The target is the stress-response A/B barrel domain-containing protein from Hymenochaetales.

Target sequence: MNIVLVKFTEGATSAQKEDWKRRISFLPSAIPEIKSLVCGKKIAHARDQGWDDGVILTFDNIYDMHTYSDATAHKEYQQATAEQTADKLIFDIEA

Starting binder, the first parent sequence: MKNYSDRELRDLAGGLVYRAHFATNDKDIDKAAARQVEYLGGLKDEAKAFEKIKKMAYDVKRWLADGMSARKAIKIVAKQLADLAEEQRQ

Modelled complex:
Amino acid sequence: MNIVLVKFTEGATSAQKEDWKRRISFLPSAIPEIKSLVCGKKIAHARDQGWDDGVILTFDNIYDMHTYSDATAHKEYQQATAEQTADKLIFDIEA
Amino acid sequence: MKNYSDRELRDLAGGLVYRAHFATNDKDIDKAAARQVEYLGGLKDEAKAFEKIKKMAYDVKRWLADGMSARKAIKIVAKQLADLAEEQRQ
């Protein structure tokens, strides 16, 4: 399981935040190693530590996760969203 | 020019399908094709390859708009990139 949290740049517009979500949500279509991607509306919480949004990705095995990490479409997504992304947290667990 | 494995071609095709999907104008398509030429590297005729890849990107955009799955589009583009690579080695 791979958890991606994002903090958007200060002043990021609603369109830029939506662009981030559209781009990361397309990755399962371009990268078949992604078993599932869950995204939704962030629910505010007193302990969210300022993280603005996030997604959860699953993989059949750690090798598929590494293939995703190296995939061209993943790199394109990172480059396309770098300017609206102030910070990321990546948290991986094997279940 | 490099010999690409089936996996490498699928990966390159995935990148092109991604860029074509998010392209919003002709300039975006030009950039998508130029980036693909850069990824392939070592092409004998970059101008010819650029025009062929530009056509691939427009086709992908139309196919996805018409309801084709991205996975099917990737398979077609991977084959087209393989043919282009072979043509460049002539």

Every structure and binding effect here is computed, a plausible estimate rather than a measurement.

What does V17I+F22D do to the binder? V17 has no steady contact, while F22, also on helix 1, lies against target R22, R23 and F26.

Prediction: The variant underperforms in silico. I17 reaches target F26 and D22 forms salt bridges with both arginines, but these apparently cannot replace the ring's packing.

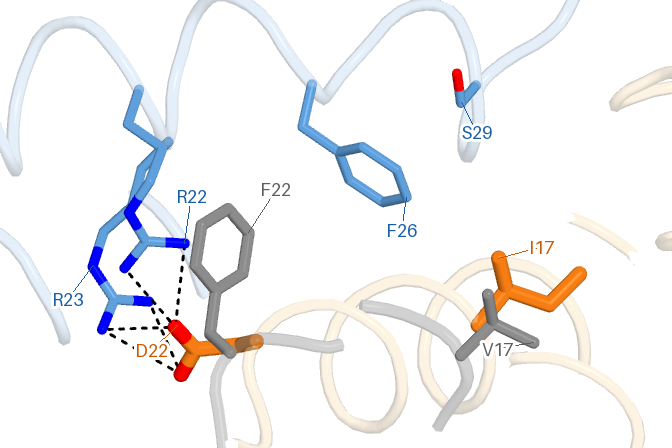
V17I+F22D near target R22, R23, F26 and S29, with old side chains gray, new ones orange and target residues blue. Only one of the repeated predictions is pictured each time, with dashes for its possible hydrogen bonds; a bond that most other predictions lack is treated as absent in the text.

What about F22N alone, putting a small amide where the ring meets that same patch?

Prediction: It falls far behind, with no reliable pose. The ring probably anchors the binder by covering target F26 and the arginines' nonpolar stems.

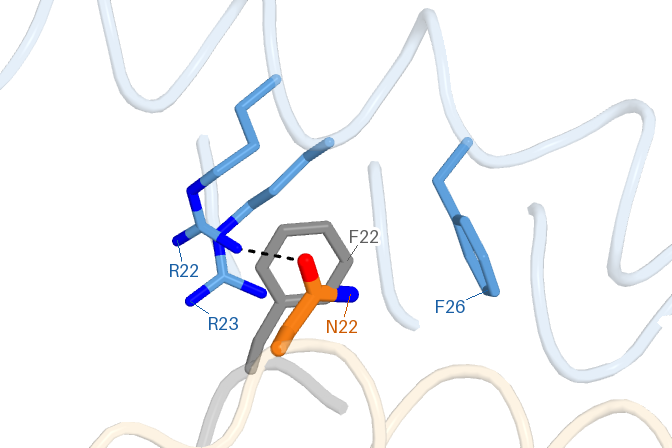
F22N beside target R22, R23 and F26.

How does G15A+F22L fare? Leucine keeps position 22 nonpolar, and binder G15 only grazes target T72 and A73.

Prediction: The effect is negative. A15 meets target T72 and L22 keeps the ring's partners, but binder Y18 loses target E76 and Y77. Either substitution could be responsible.

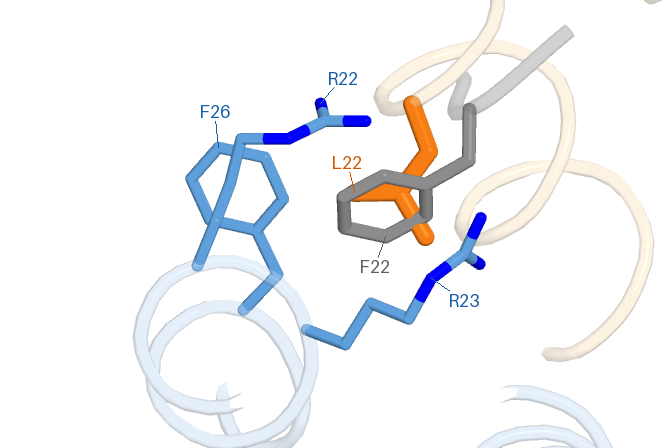
F22L beside target R22, R23 and F26.

On binder helix 4, A70, R71 and I74 touch target S29, P32 and A30, respectively. What follows from A70R+R71L+I74Y?

Prediction: Weaker binding is expected. R70 keeps target S29, L71 loses contact, and Y74 meets P32 instead of A30. The larger side chains may fit this edge poorly.

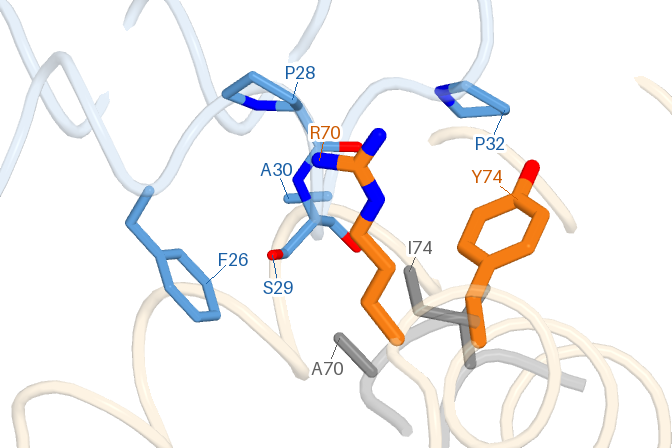
A70R and I74Y near target F26, S29, A30 and P32.

What happens with D11S+R19Y+L43P? Binder D11 touches target A71 and hydrogen-bonds to T72, R19 forms a salt bridge with target E76, and loop residue L43 has no steady partner.

Prediction: This variant comes out ahead and becomes the parent sequence. S11 keeps the hydrogen bonds, Y19 rests against target E76, and P43 makes no lasting contact. The salt bridge seems dispensable, though no single substitution can be credited.

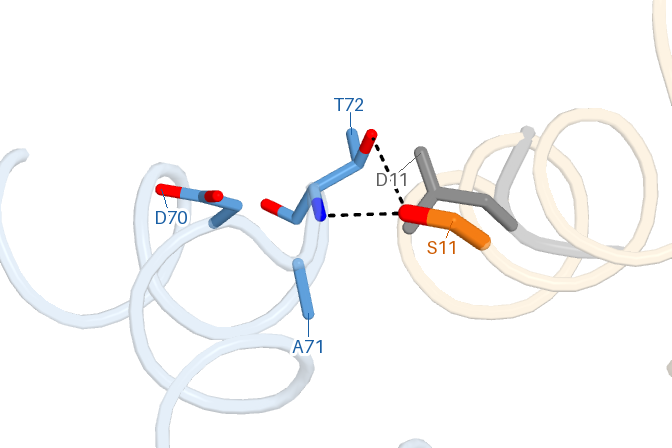
D11S beside target D70, A71 and T72.

Binder L12, on helix 1, only brushes target T72. Does L12T matter?

Prediction: The effect is strongly negative. T12 still brushes the target, but binder Y39 loses its hydrogen bond to target E76. Leucine may support the binder's own helix packing, which a small, branched, polar residue would do poorly.

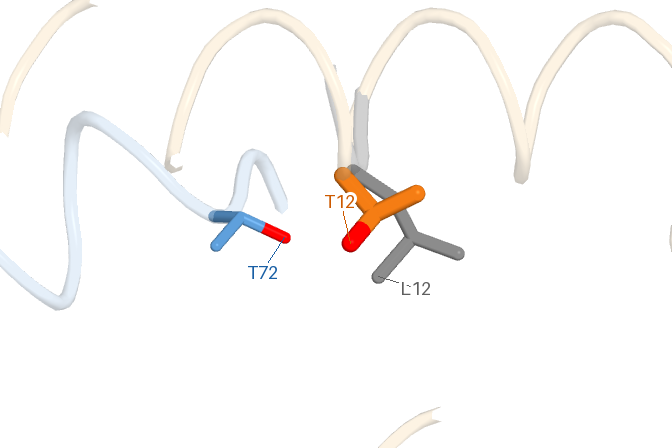
L12T near target T72.

Where does A70L+R71F+I74A lead? These binder positions touch target S29, P32 and A30, and R71 now also hydrogen-bonds to the target's P28 backbone.

Prediction: It comes out behind. L70 meets target F26 instead, while F71 and A74 have no steady partners, probably loosening helix 4's hold.

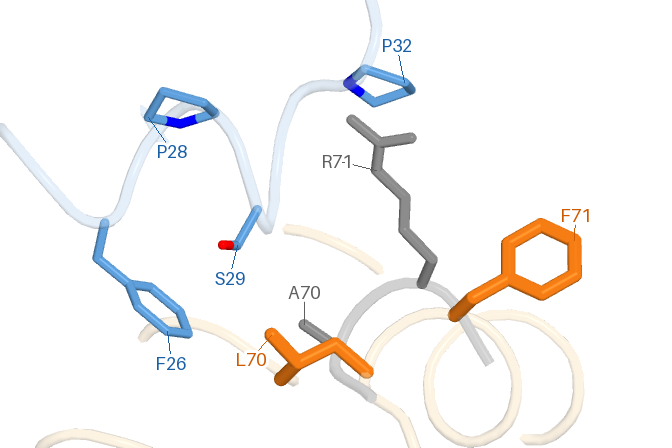
A70L and R71F near target F26, P28, S29 and P32.

What about Y18E+Y39S+A70F? Binder Y18 nestles among target R23, F26, L27, A73, E76 and Y77. Y39, on helix 2, touches target T72 and hydrogen-bonds to E76, while A70 meets S29.

Prediction: The variant underperforms badly in silico. E18 keeps only target F26 and A73, S39 loses contact, and F70 adds F26. Losing the tyrosines is the likely cost, especially with a charge entering Y18's largely nonpolar site.

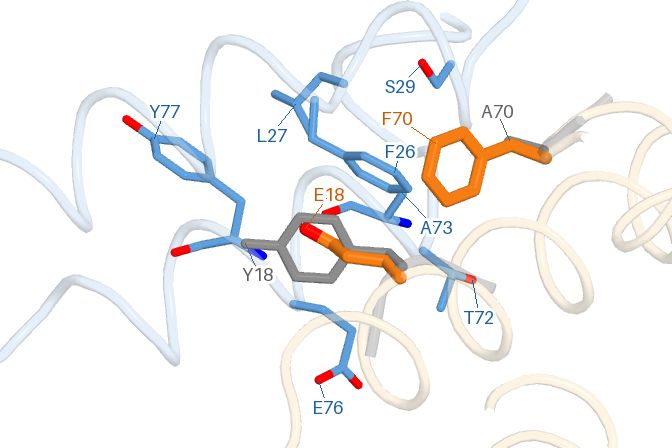
Y18E and A70F among target F26, L27, S29, A73, E76 and Y77.

Binder G15 sits lightly against target T72, A73 and E76. What does G15K do?

Prediction: Binding is modelled as much weaker. The pose shifts, taking K15 to target S29 and A30 and breaking the binder's R10 salt bridge to target E33 and S11 hydrogen bonds to T72. Lysine presumably lacks room in the original pose.

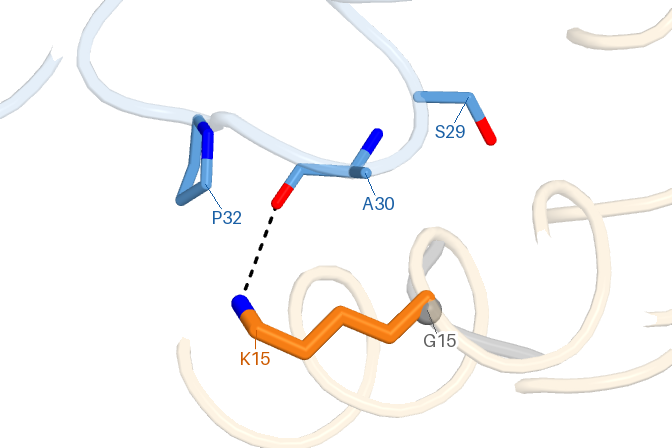
G15K near target S29, A30 and P32, with the old binder laid onto the new pose.

What if the trial is G15K+H21Y+Y39K, changing that glycine along with binder H21, which touches target F26, and Y39, the partner of target T72 and E76?

Prediction: It lands far behind, without a dependable pose. G15K alone could account for that, so the other substitutions cannot be judged.

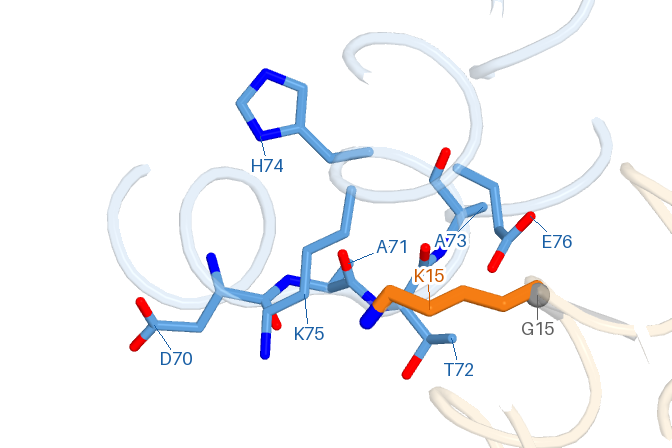
G15K near target T72, A73 and E76, with the variant laid onto the earlier pose.

Binder R35, on helix 2, forms a salt bridge with target E76 and a hydrogen bond with Q79, while R71 contacts target P28 and P32. How does R35N+R71W compare?

Prediction: The effect is large and negative. N35 scarcely reaches target E76, and W71 keeps only P32. Losing either arginine's polar contacts could explain it.

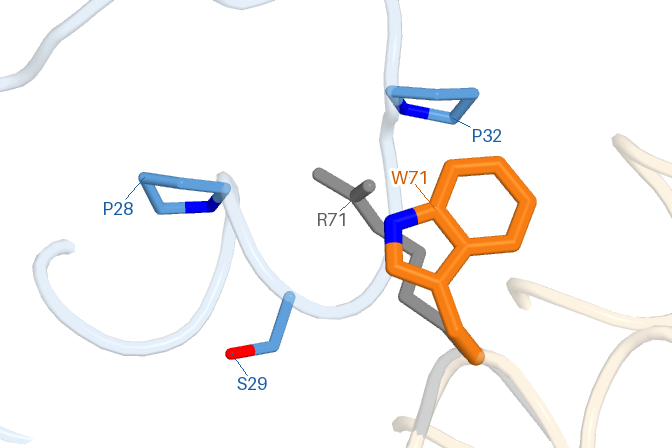
R71W beside target P28, S29 and P32.

And R7Q+V17I+R35E? Binder R7 pairs with target E33, V17 has no steady partner, and R35 holds target E76 and Q79.

Prediction: This one underperforms in silico. Q7 hydrogen-bonds to target T67 and I17 meets F26, but both arginines' salt bridges disappear. E35 also sits near target E76, where like charges probably repel.

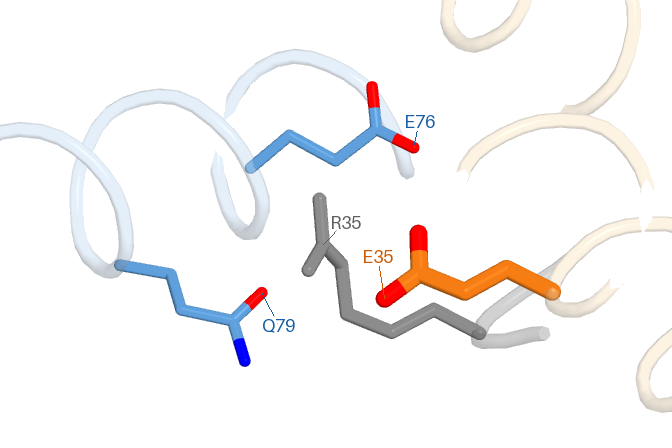
R35E near target E76 and Q79.

Neither binder D26, on helix 2, nor A85, on helix 4, steadily touches the target. What comes of D26E+A85V?

Prediction: The variant is expected to bind more tightly and becomes the parent sequence. Both positions stay off the interface, while binder Y18 gains contact with target A30 and a hydrogen bond to the R23 backbone. Those gains also appear with the weaker A70L+R71F+I74A, so the contacts leave this result unexplained.

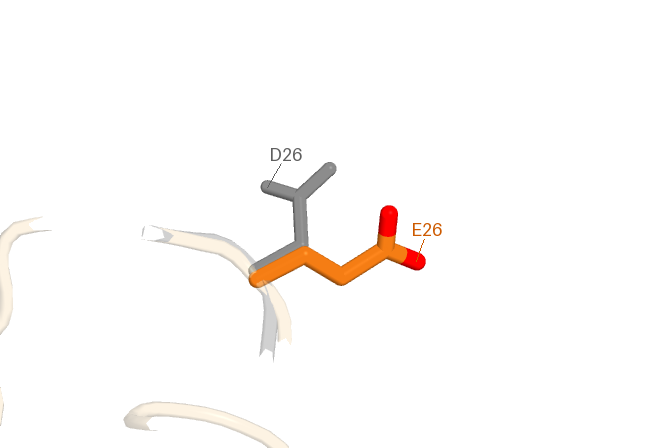
D26E, with no target residue close enough to draw.

What is the effect of R35A+Q36N+I74L? Binder R35 contacts target E76 and Q79, Q36 skims T72, and I74 rests on A30.

Prediction: It trails by a wide margin. L74 adds target P32, but A35 and N36 lose contact, and binder Y39 loses its hydrogen bond to target E76. Leaving that glutamate without these partners is a plausible cause.

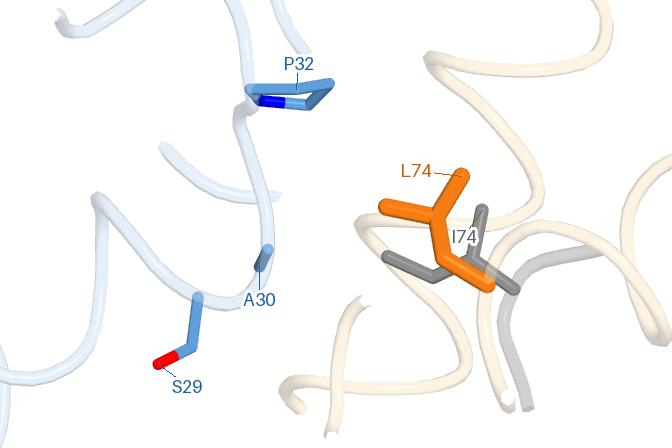
I74L beside target S29, A30 and P32.

Binder Y19 leans on target E76. What happens with Y19A?

Prediction: It outperforms the parent sequence in silico and replaces it. A19 still touches target E76, and binder R35 now packs against that glutamate while keeping its salt bridge. The smaller side chain may let R35 settle closer.

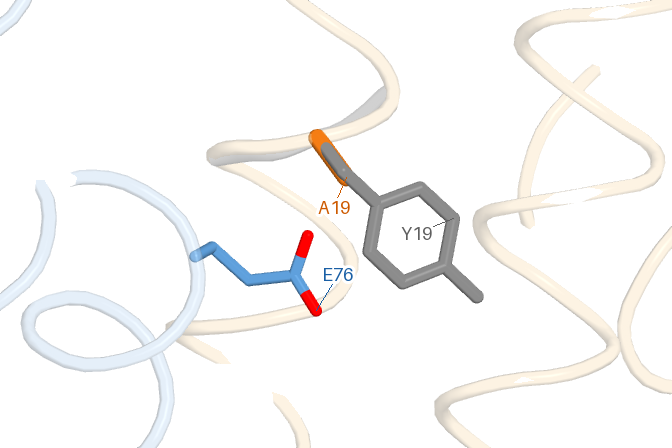
Y19A beside target E76.

How does R35H+Q36W+A70D fare? Binder R35 holds target E76 and Q79, Q36 grazes T72, and A70 touches S29.

Prediction: The effect is strongly negative, and no credible pose emerges. Losing R35 fits the pattern, though tryptophan's bulk or aspartate's charge may contribute.

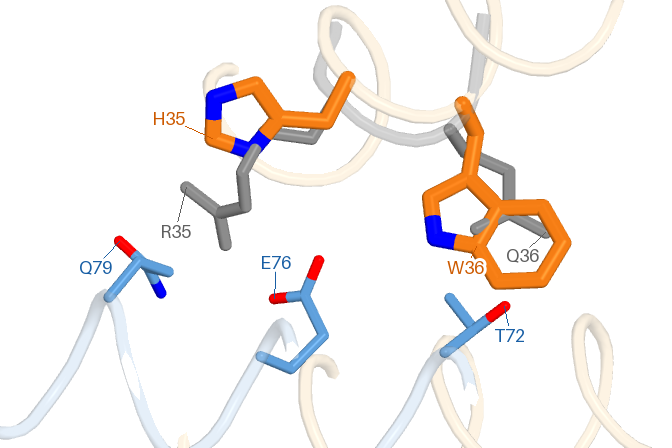
R35H and Q36W near target T72, E76 and Q79, with the variant laid onto the earlier pose.

The best design carries D11S+R19A+D26E+L43P+A85V relative to the start and is predicted to bind far more tightly, with a confidently modelled interface.

Final sequence: MKNYSDRELRSLAGGLVYAAHFATNEKDIDKAAARQVEYLGGPKDEAKAFEKIKKMAYDVKRWLADGMSARKAIKIVAKQLADLVEEQRQ

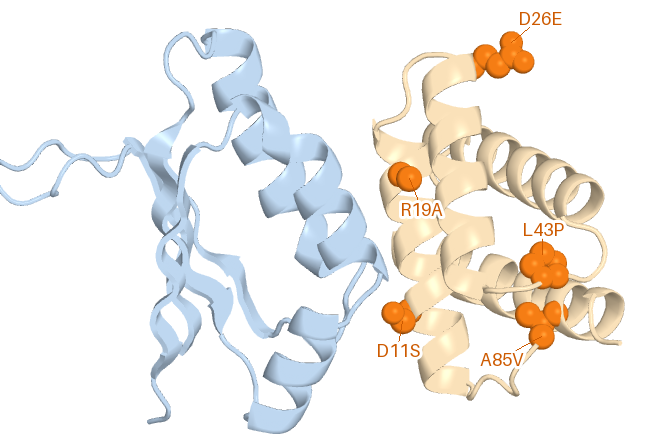
The final complex, target pale blue and binder pale orange, with side chains that differ from the start as orange spheres.

What does this target want from a binder? The predictions favor aromatic side chains at binder positions 18 and 22, covering the patch around target R23 and F26, with H21 alongside. They favor binder R35 and Y39 holding target E76, and a small residue at 19. Every variant replacing R35 falls behind, though each also carries other substitutions.

At the edges, the favored design pairs binder R7 with target E33 and D64, hydrogen-bonds S11 to target T72, and keeps binder A70, R71 and I74 along target P28 to P32. The predictions favor retaining binder L12 and G15, and avoiding a polar residue at 22, a long side chain at 15, threonine at 12 and, more tentatively, negative charge beside target E76.